# Interface mutations in a minibinder against an IclR-ED domain-containing protein

Target, an IclR-ED domain-containing protein from Actinomycetes (possibly a single domain): MPMHCTATGKVLLAFGPRNLVEEVLASPLERRTPHTVNAPGVLLNELARAKANGYAVEYEQTRVGYASVAIPLTGATGFTTGALSITAPTFRADVDKYAGLLAMVSHRITKTISAMRSSAGVP

Starting minibinder, 64 residues: MIFEFNLSPDFKLSVVSLGGKARFETETKKKKRKLRLYFDGFVITITVDVEDEELEVDIEKEDD

The predicted pose of the binder on its target:
Amino acid sequence: MPMHCTATGKVLLAFGPRNLVEEVLASPLERRTPHTVNAPGVLLNELARAKANGYAVEYEQTRVGYASVAIPLTGATGFTTGALSITAPTFRADVDKYAGLLAMVSHRITKTISAMRSSAGVP
Amino acid sequence: MIFEFNLSPDFKLSVVSLGGKARFETETKKKKRKLRLYFDGFVITITVDVEDEELEVDIEKEDD
């Protein structure tokens, strides 16, 4: 899986196990499109931004004409082991809207998990 | 593990899981599509209104 250029991949790199970044950077980053970020320094900046924002955006990096937004799926233990994304054609995509929708999903997941853990006797 | 769900030509959901248990169910009724994701002991139900580009989310503990 080309984790450096998919929105789900960028989320897993930004929020997931640290060895994933090392593994991805151990090989040349494939250029899938003219827009693919395949320079390690640029990728690391994207991952830092995704971590700060809570989501990753990928604009035509995997496939020309498509954009994606992704959020981490983080379990009750606090570890991120999954990602959820929305993909749409760029000519109609509203990336900011999709980021907002996914942020709402992420927020509700986090709140629900926190509420359940609190109910289970952890103050 | 990578799963992609084409909700419409213009709207696609994708889920990736690194090693946790994850399974998916989809349902389509009229213009609404439902994705049921089983993740980390939870059932996350995402209902997509493709026409309005709206999402509804429900989360519950998996306890069947």

Binder strand 2 pairs through backbone hydrogen bonds with the target strand spanning T81 to T87. Binder strands 4 to 6 cover an adjoining, largely hydrophobic surface that includes target L73 and a helix bearing L101, V105 and I109. All structures are computed, and every statement about binding rests on a prediction for the interface, not a measurement. Each mutant derives from the best design so far, called the parent.

## The paired strand and its surroundings

The mutant V16W/F42L/L55T scores level with the parent. Binder W16 keeps valine's contacts with target M1, T8 and L12, and T55 still meets target L101. Binder position 42 exchanges target I113 and M116 for I109, so its partner remains hydrophobic.

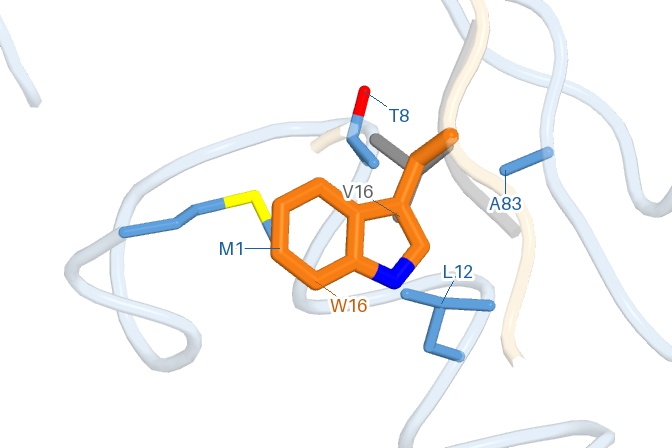
V16W beside target M1, T8, L12 and A83, with the old side chain gray, the new one orange and target residues blue. Dashes in these pictures mark polar contacts in a single prediction; the text follows the consensus of the predictions, so the two can differ.

S17Y with L37M leaves predicted affinity about the same. The tyrosine rests against target T81, which serine only grazed, while the methionine gives up a marginal contact with target L73.

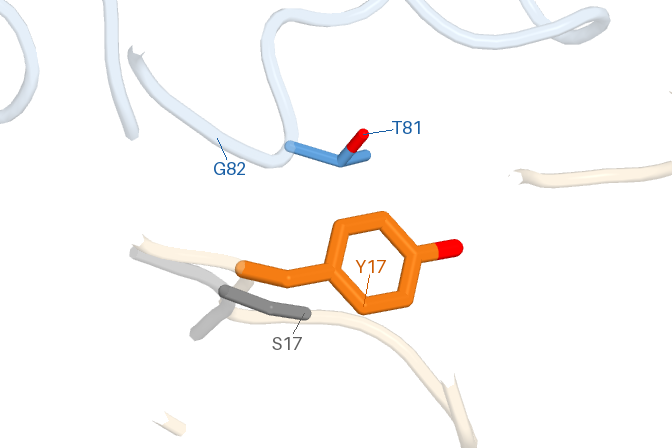
S17Y with target T81 and G82.

With D10N, V50P and D52T, the modelled interface is essentially unchanged. Binder N10 stays against target P89 and R92 but cannot form the salt bridge to R92. Binder T52 loses a backbone hydrogen bond to target K97, and position 50 remains out of steady contact. Both polar links appear dispensable.

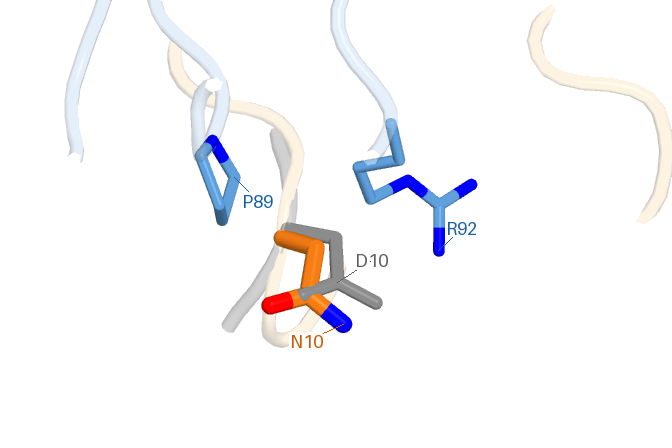
D10N with target P89 and R92.

K12L with F39L makes predicted affinity fall sharply. In the parent, binder F39 covers target L73, T81 and G82, while K12 pairs its backbone with target T87 and lies near the like-charged target R63. The mutant cannot be placed reliably, so its contacts are unknown. Loss of the aromatic ring is a plausible cause, but K12L may contribute.

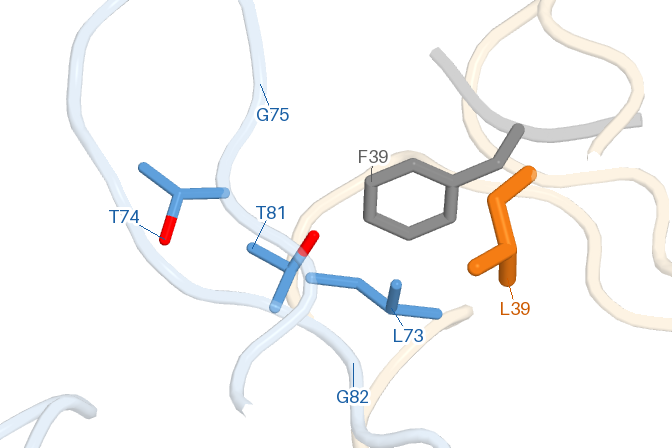
F39L, with the mutant laid onto the parent's pose, beside target L73, T74, G75, T81 and G82.

The F42W/I44V mutant is about as likely to bind as the parent, by the model. Tryptophan adds target T112 to the existing I113 and M116 contacts, whereas the shorter valine withdraws from target I109. The two effects may cancel.

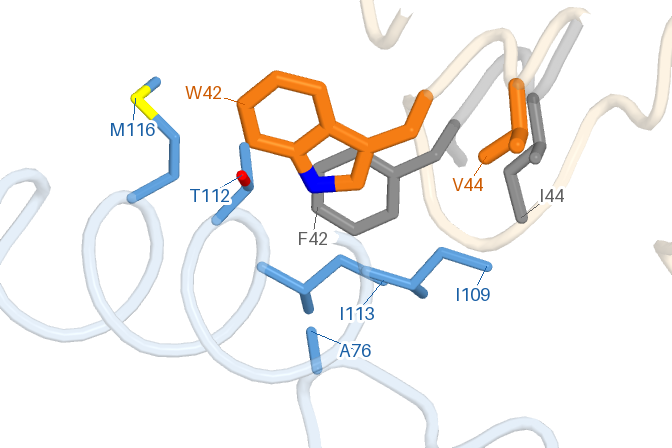
F42W and I44V with target A76, I109, T112, I113 and M116.

V15L makes no appreciable difference to predicted affinity. Like valine, leucine only skims target L73, A83 and L84. The starting design remains the parent.

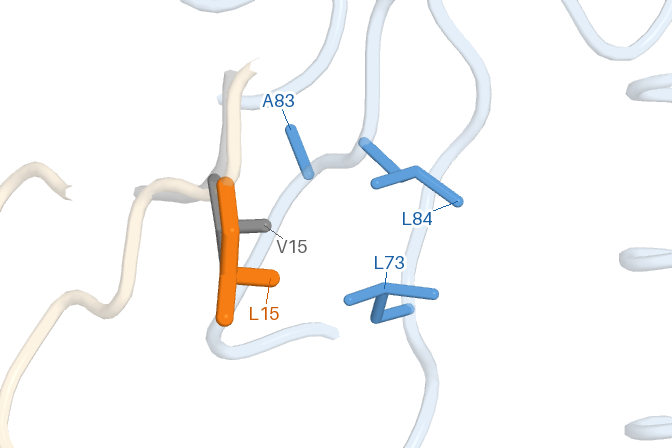
V15L with target L73, A83 and L84.

V16E improves the modelled interface and is carried forward. Glutamate gives up target M1 but keeps the contacts with target T8 and L12 and the backbone pairing with A83. It also hydrogen-bonds to target T8, which valine's side chain cannot do. That polar match may explain the gain, which comes although binder D10 loses its salt bridge.

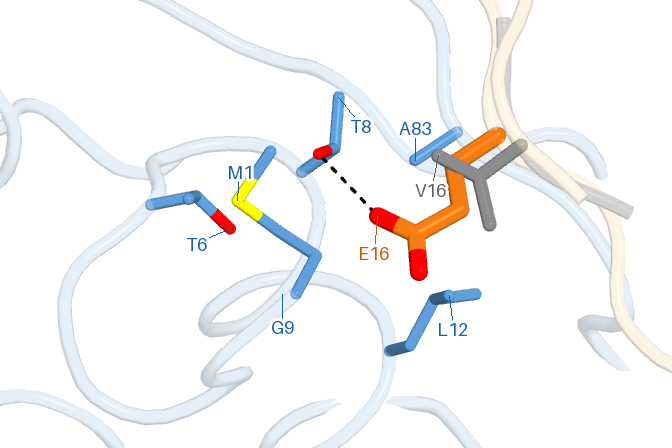
V16E with target M1, T6, T8, G9, L12 and A83.

## The helix face and the strand flanks

Predicted affinity increases with L13I, F39W and V57L, and this mutant becomes the parent. Binder I13 and W39 keep their predecessors' partners. Binder position 57, previously against target V105 and R108, now reaches I86, L101, L102 and V105. Leucine plausibly fills the hydrophobic space between the target's strand and helix, although its effect is not isolated. The binder D10 salt bridge also returns.

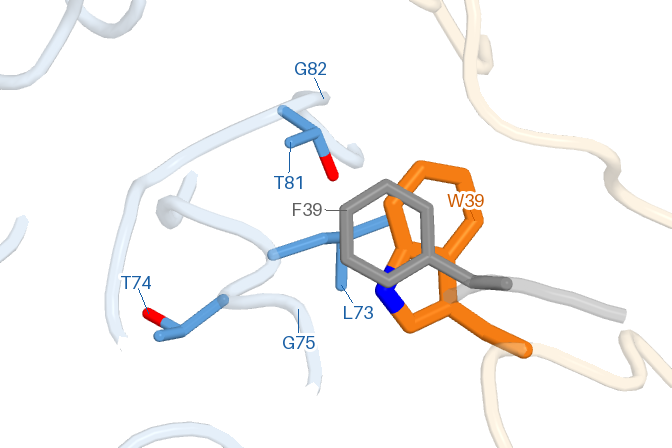
F39W with target L73, T74, G75, T81 and G82.

The D10E/E16A/S17P/D40N mutant scores below the parent. Binder E10 preserves the salt bridge to target R92, but A16 loses target T8 and L12, and N40 loses the hydrogen bond to the target A76 backbone. Binder P17 stays peripheral, though proline generally suits strands poorly. Several of these changes could share responsibility.

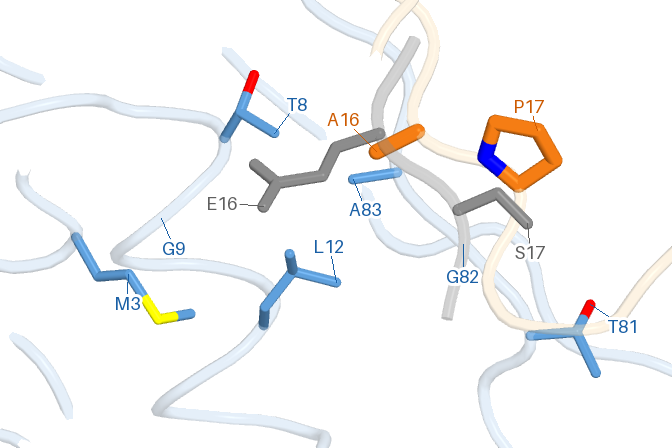
E16A and S17P near target T8, L12, T81, G82 and A83.

With L55Y and L57I, the modelled interface deteriorates markedly. Binder L55 lies against target I86 and Y98 in the parent, whereas tyrosine merely brushes target L101. Binder I57 keeps target L101 and V105 and gains a backbone hydrogen bond to R108, but loses I86 and L102. Side-chain shape therefore seems to matter here as well as hydrophobicity.

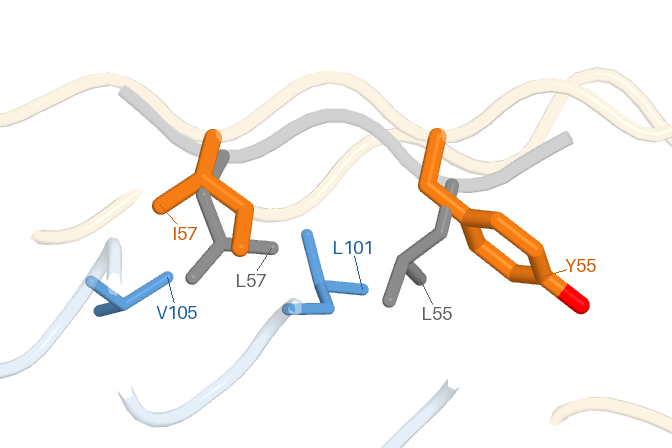
L57I and L55Y, with the parent laid onto the new pose, beside target L101 and V105.

Predicted affinity decreases for L55K/D58Y/I59S/K61E. Binder K55 leaves target I86 and Y98, and S59 trades target V105, R108 and I109 for L101. Binder position 61 moves from target T112 to R108, and Y58 makes only a glancing contact. Strand 6 appears to shift along the helix, perhaps because polar residues replace two hydrophobic ones.

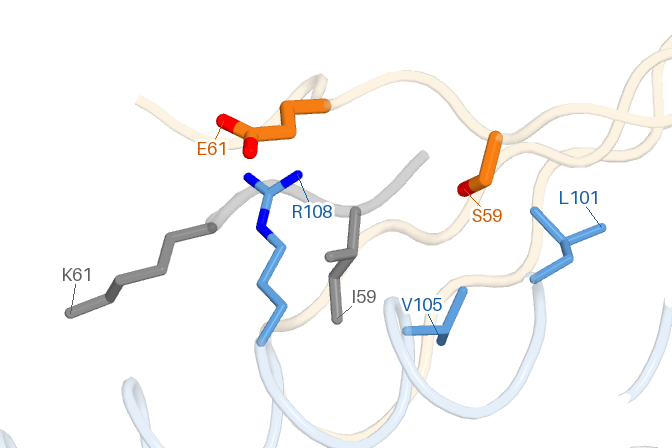
I59S and K61E, with the parent laid onto the new pose, beside target L101, V105 and R108.

The F11L/L55Y mutant is less likely to bind, by the model. Binder L11 retains target A88 and Y98, while Y55 again abandons target I86 and Y98 for L101. The repetition suggests that tyrosine fits poorly, though a cost from F11L cannot be excluded.

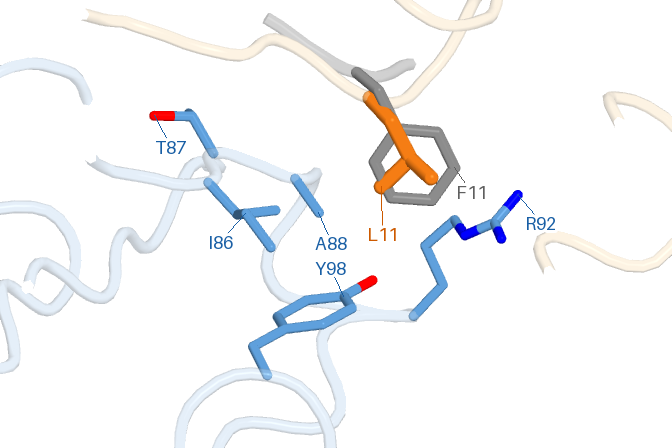
F11L with target I86, T87, A88, R92 and Y98.

## The loops and sheet edges

L18E scores on a par with the parent and is not retained. Of leucine's target partners L12, P17, L20 and T81, glutamate keeps only T81, without the backbone pairing. Binder E16 also loses its hydrogen bond to target T8. The contacts do not explain why these losses are tolerated.

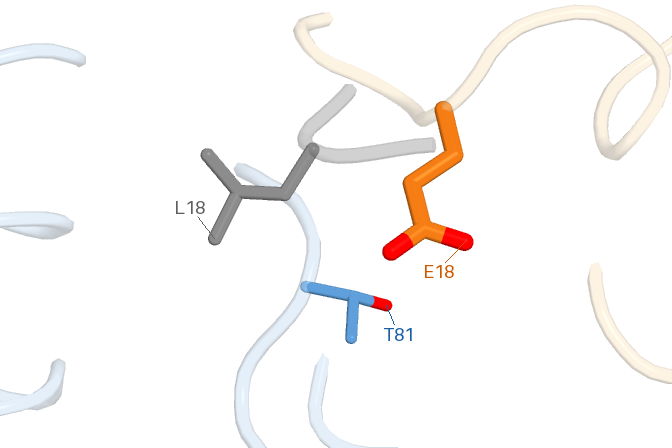
L18E, with the parent laid onto the new pose, beside target T81.

Predicted affinity holds steady with F11Y, W39F, F42L and I59A, so the parent stays. Binder Y11 adds a hydrogen bond to target D94, and F39 covers the same residues as tryptophan. Binder L42 loses target I113, and A59 scarcely reaches the helix, suggesting that bulk at position 59 is not essential.

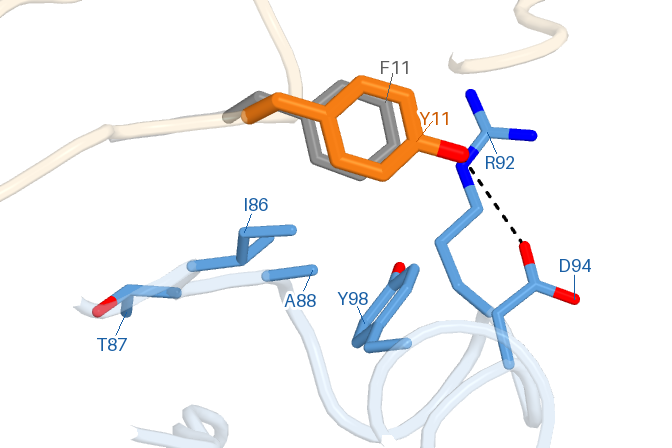
F11Y with target I86, T87, A88, R92, D94 and Y98.

D10N with S17D scores above the parent and replaces it. Binder N10 still touches target R92 but loses the salt bridge and target P89, and D17, like serine, hardly meets target T81 and G82. Binder W39 moves from target T81 toward T74 and G75. Since D10N appeared earlier in a neutral mutant, S17D may contribute, but the contacts offer no clear mechanism.

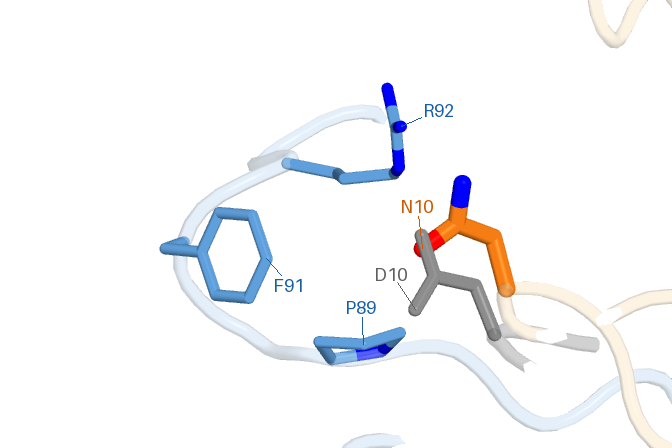
D10N with target P89, F91 and R92.

With I2F, F11Y, L55I and I59A, predicted affinity rises, and all are kept. Binder F2 gains a light touch on target M1 and T8, and Y11 adds target I86 to A88 and Y98. Binder I55 retains only target I86 and A59 only target V105, while binder I44 gains target I109. No single mutation can be credited. Binder E16 loses its hydrogen bond to target T8, so the gain does not require that bond.

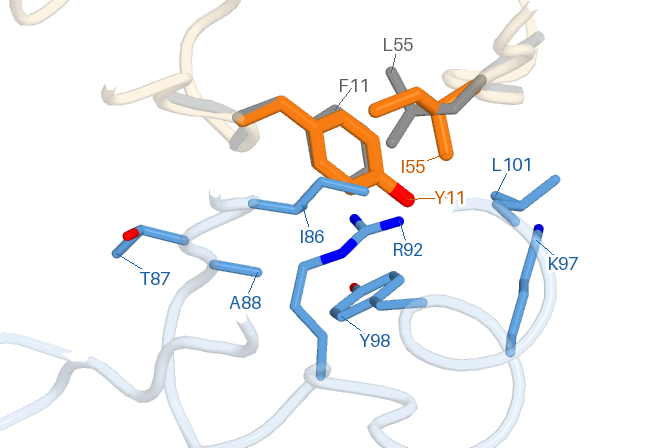
F11Y and L55I with target I86, T87, A88, R92, K97, Y98 and L101.

## The whole interface

This last mutant is the best design and scores far above the start in the predictions. It carries I2F, D10N, F11Y, L13I, V16E, S17D, F39W, L55I, V57L and I59A, and its interface is modelled with confidence.

Final minibinder: MFFEFNLSPNYKISVEDLGGKARFETETKKKKRKLRLYWDGFVITITVDVEDEEIELDAEKEDD

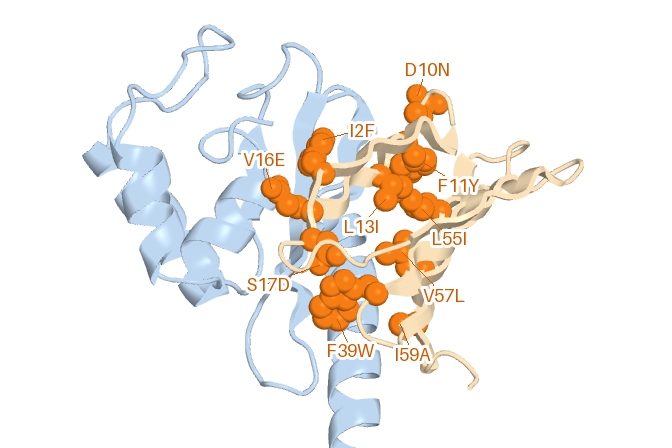
The final complex, with the target pale blue, the binder pale orange and side chains that differ from the start as orange spheres.

The predictions favor a binder strand whose positions 12, 14, 16 and 18 pair with the backbone of target T87, S85, A83 and T81. Glutamate at binder position 16, beside target T8 and L12, is the only gain traced to a single mutation. Around this strand they favor aromatic residues at binder 11, against target Y98, and at 39, over target L73. Aliphatic residues suit binder 13, 55 and 57 around target I86, with leucine at 57 reaching across to the helix. Hydrophobic residues at binder 42 and 44 cover that helix near target I109, with some latitude in size.

Alanine suffices at binder 59, and position 10 needs no salt bridge. The predictions disfavor tyrosine or lysine at binder 55, K12L with F39L, and E16A with S17P, although each of these changes is seen only in combination with others.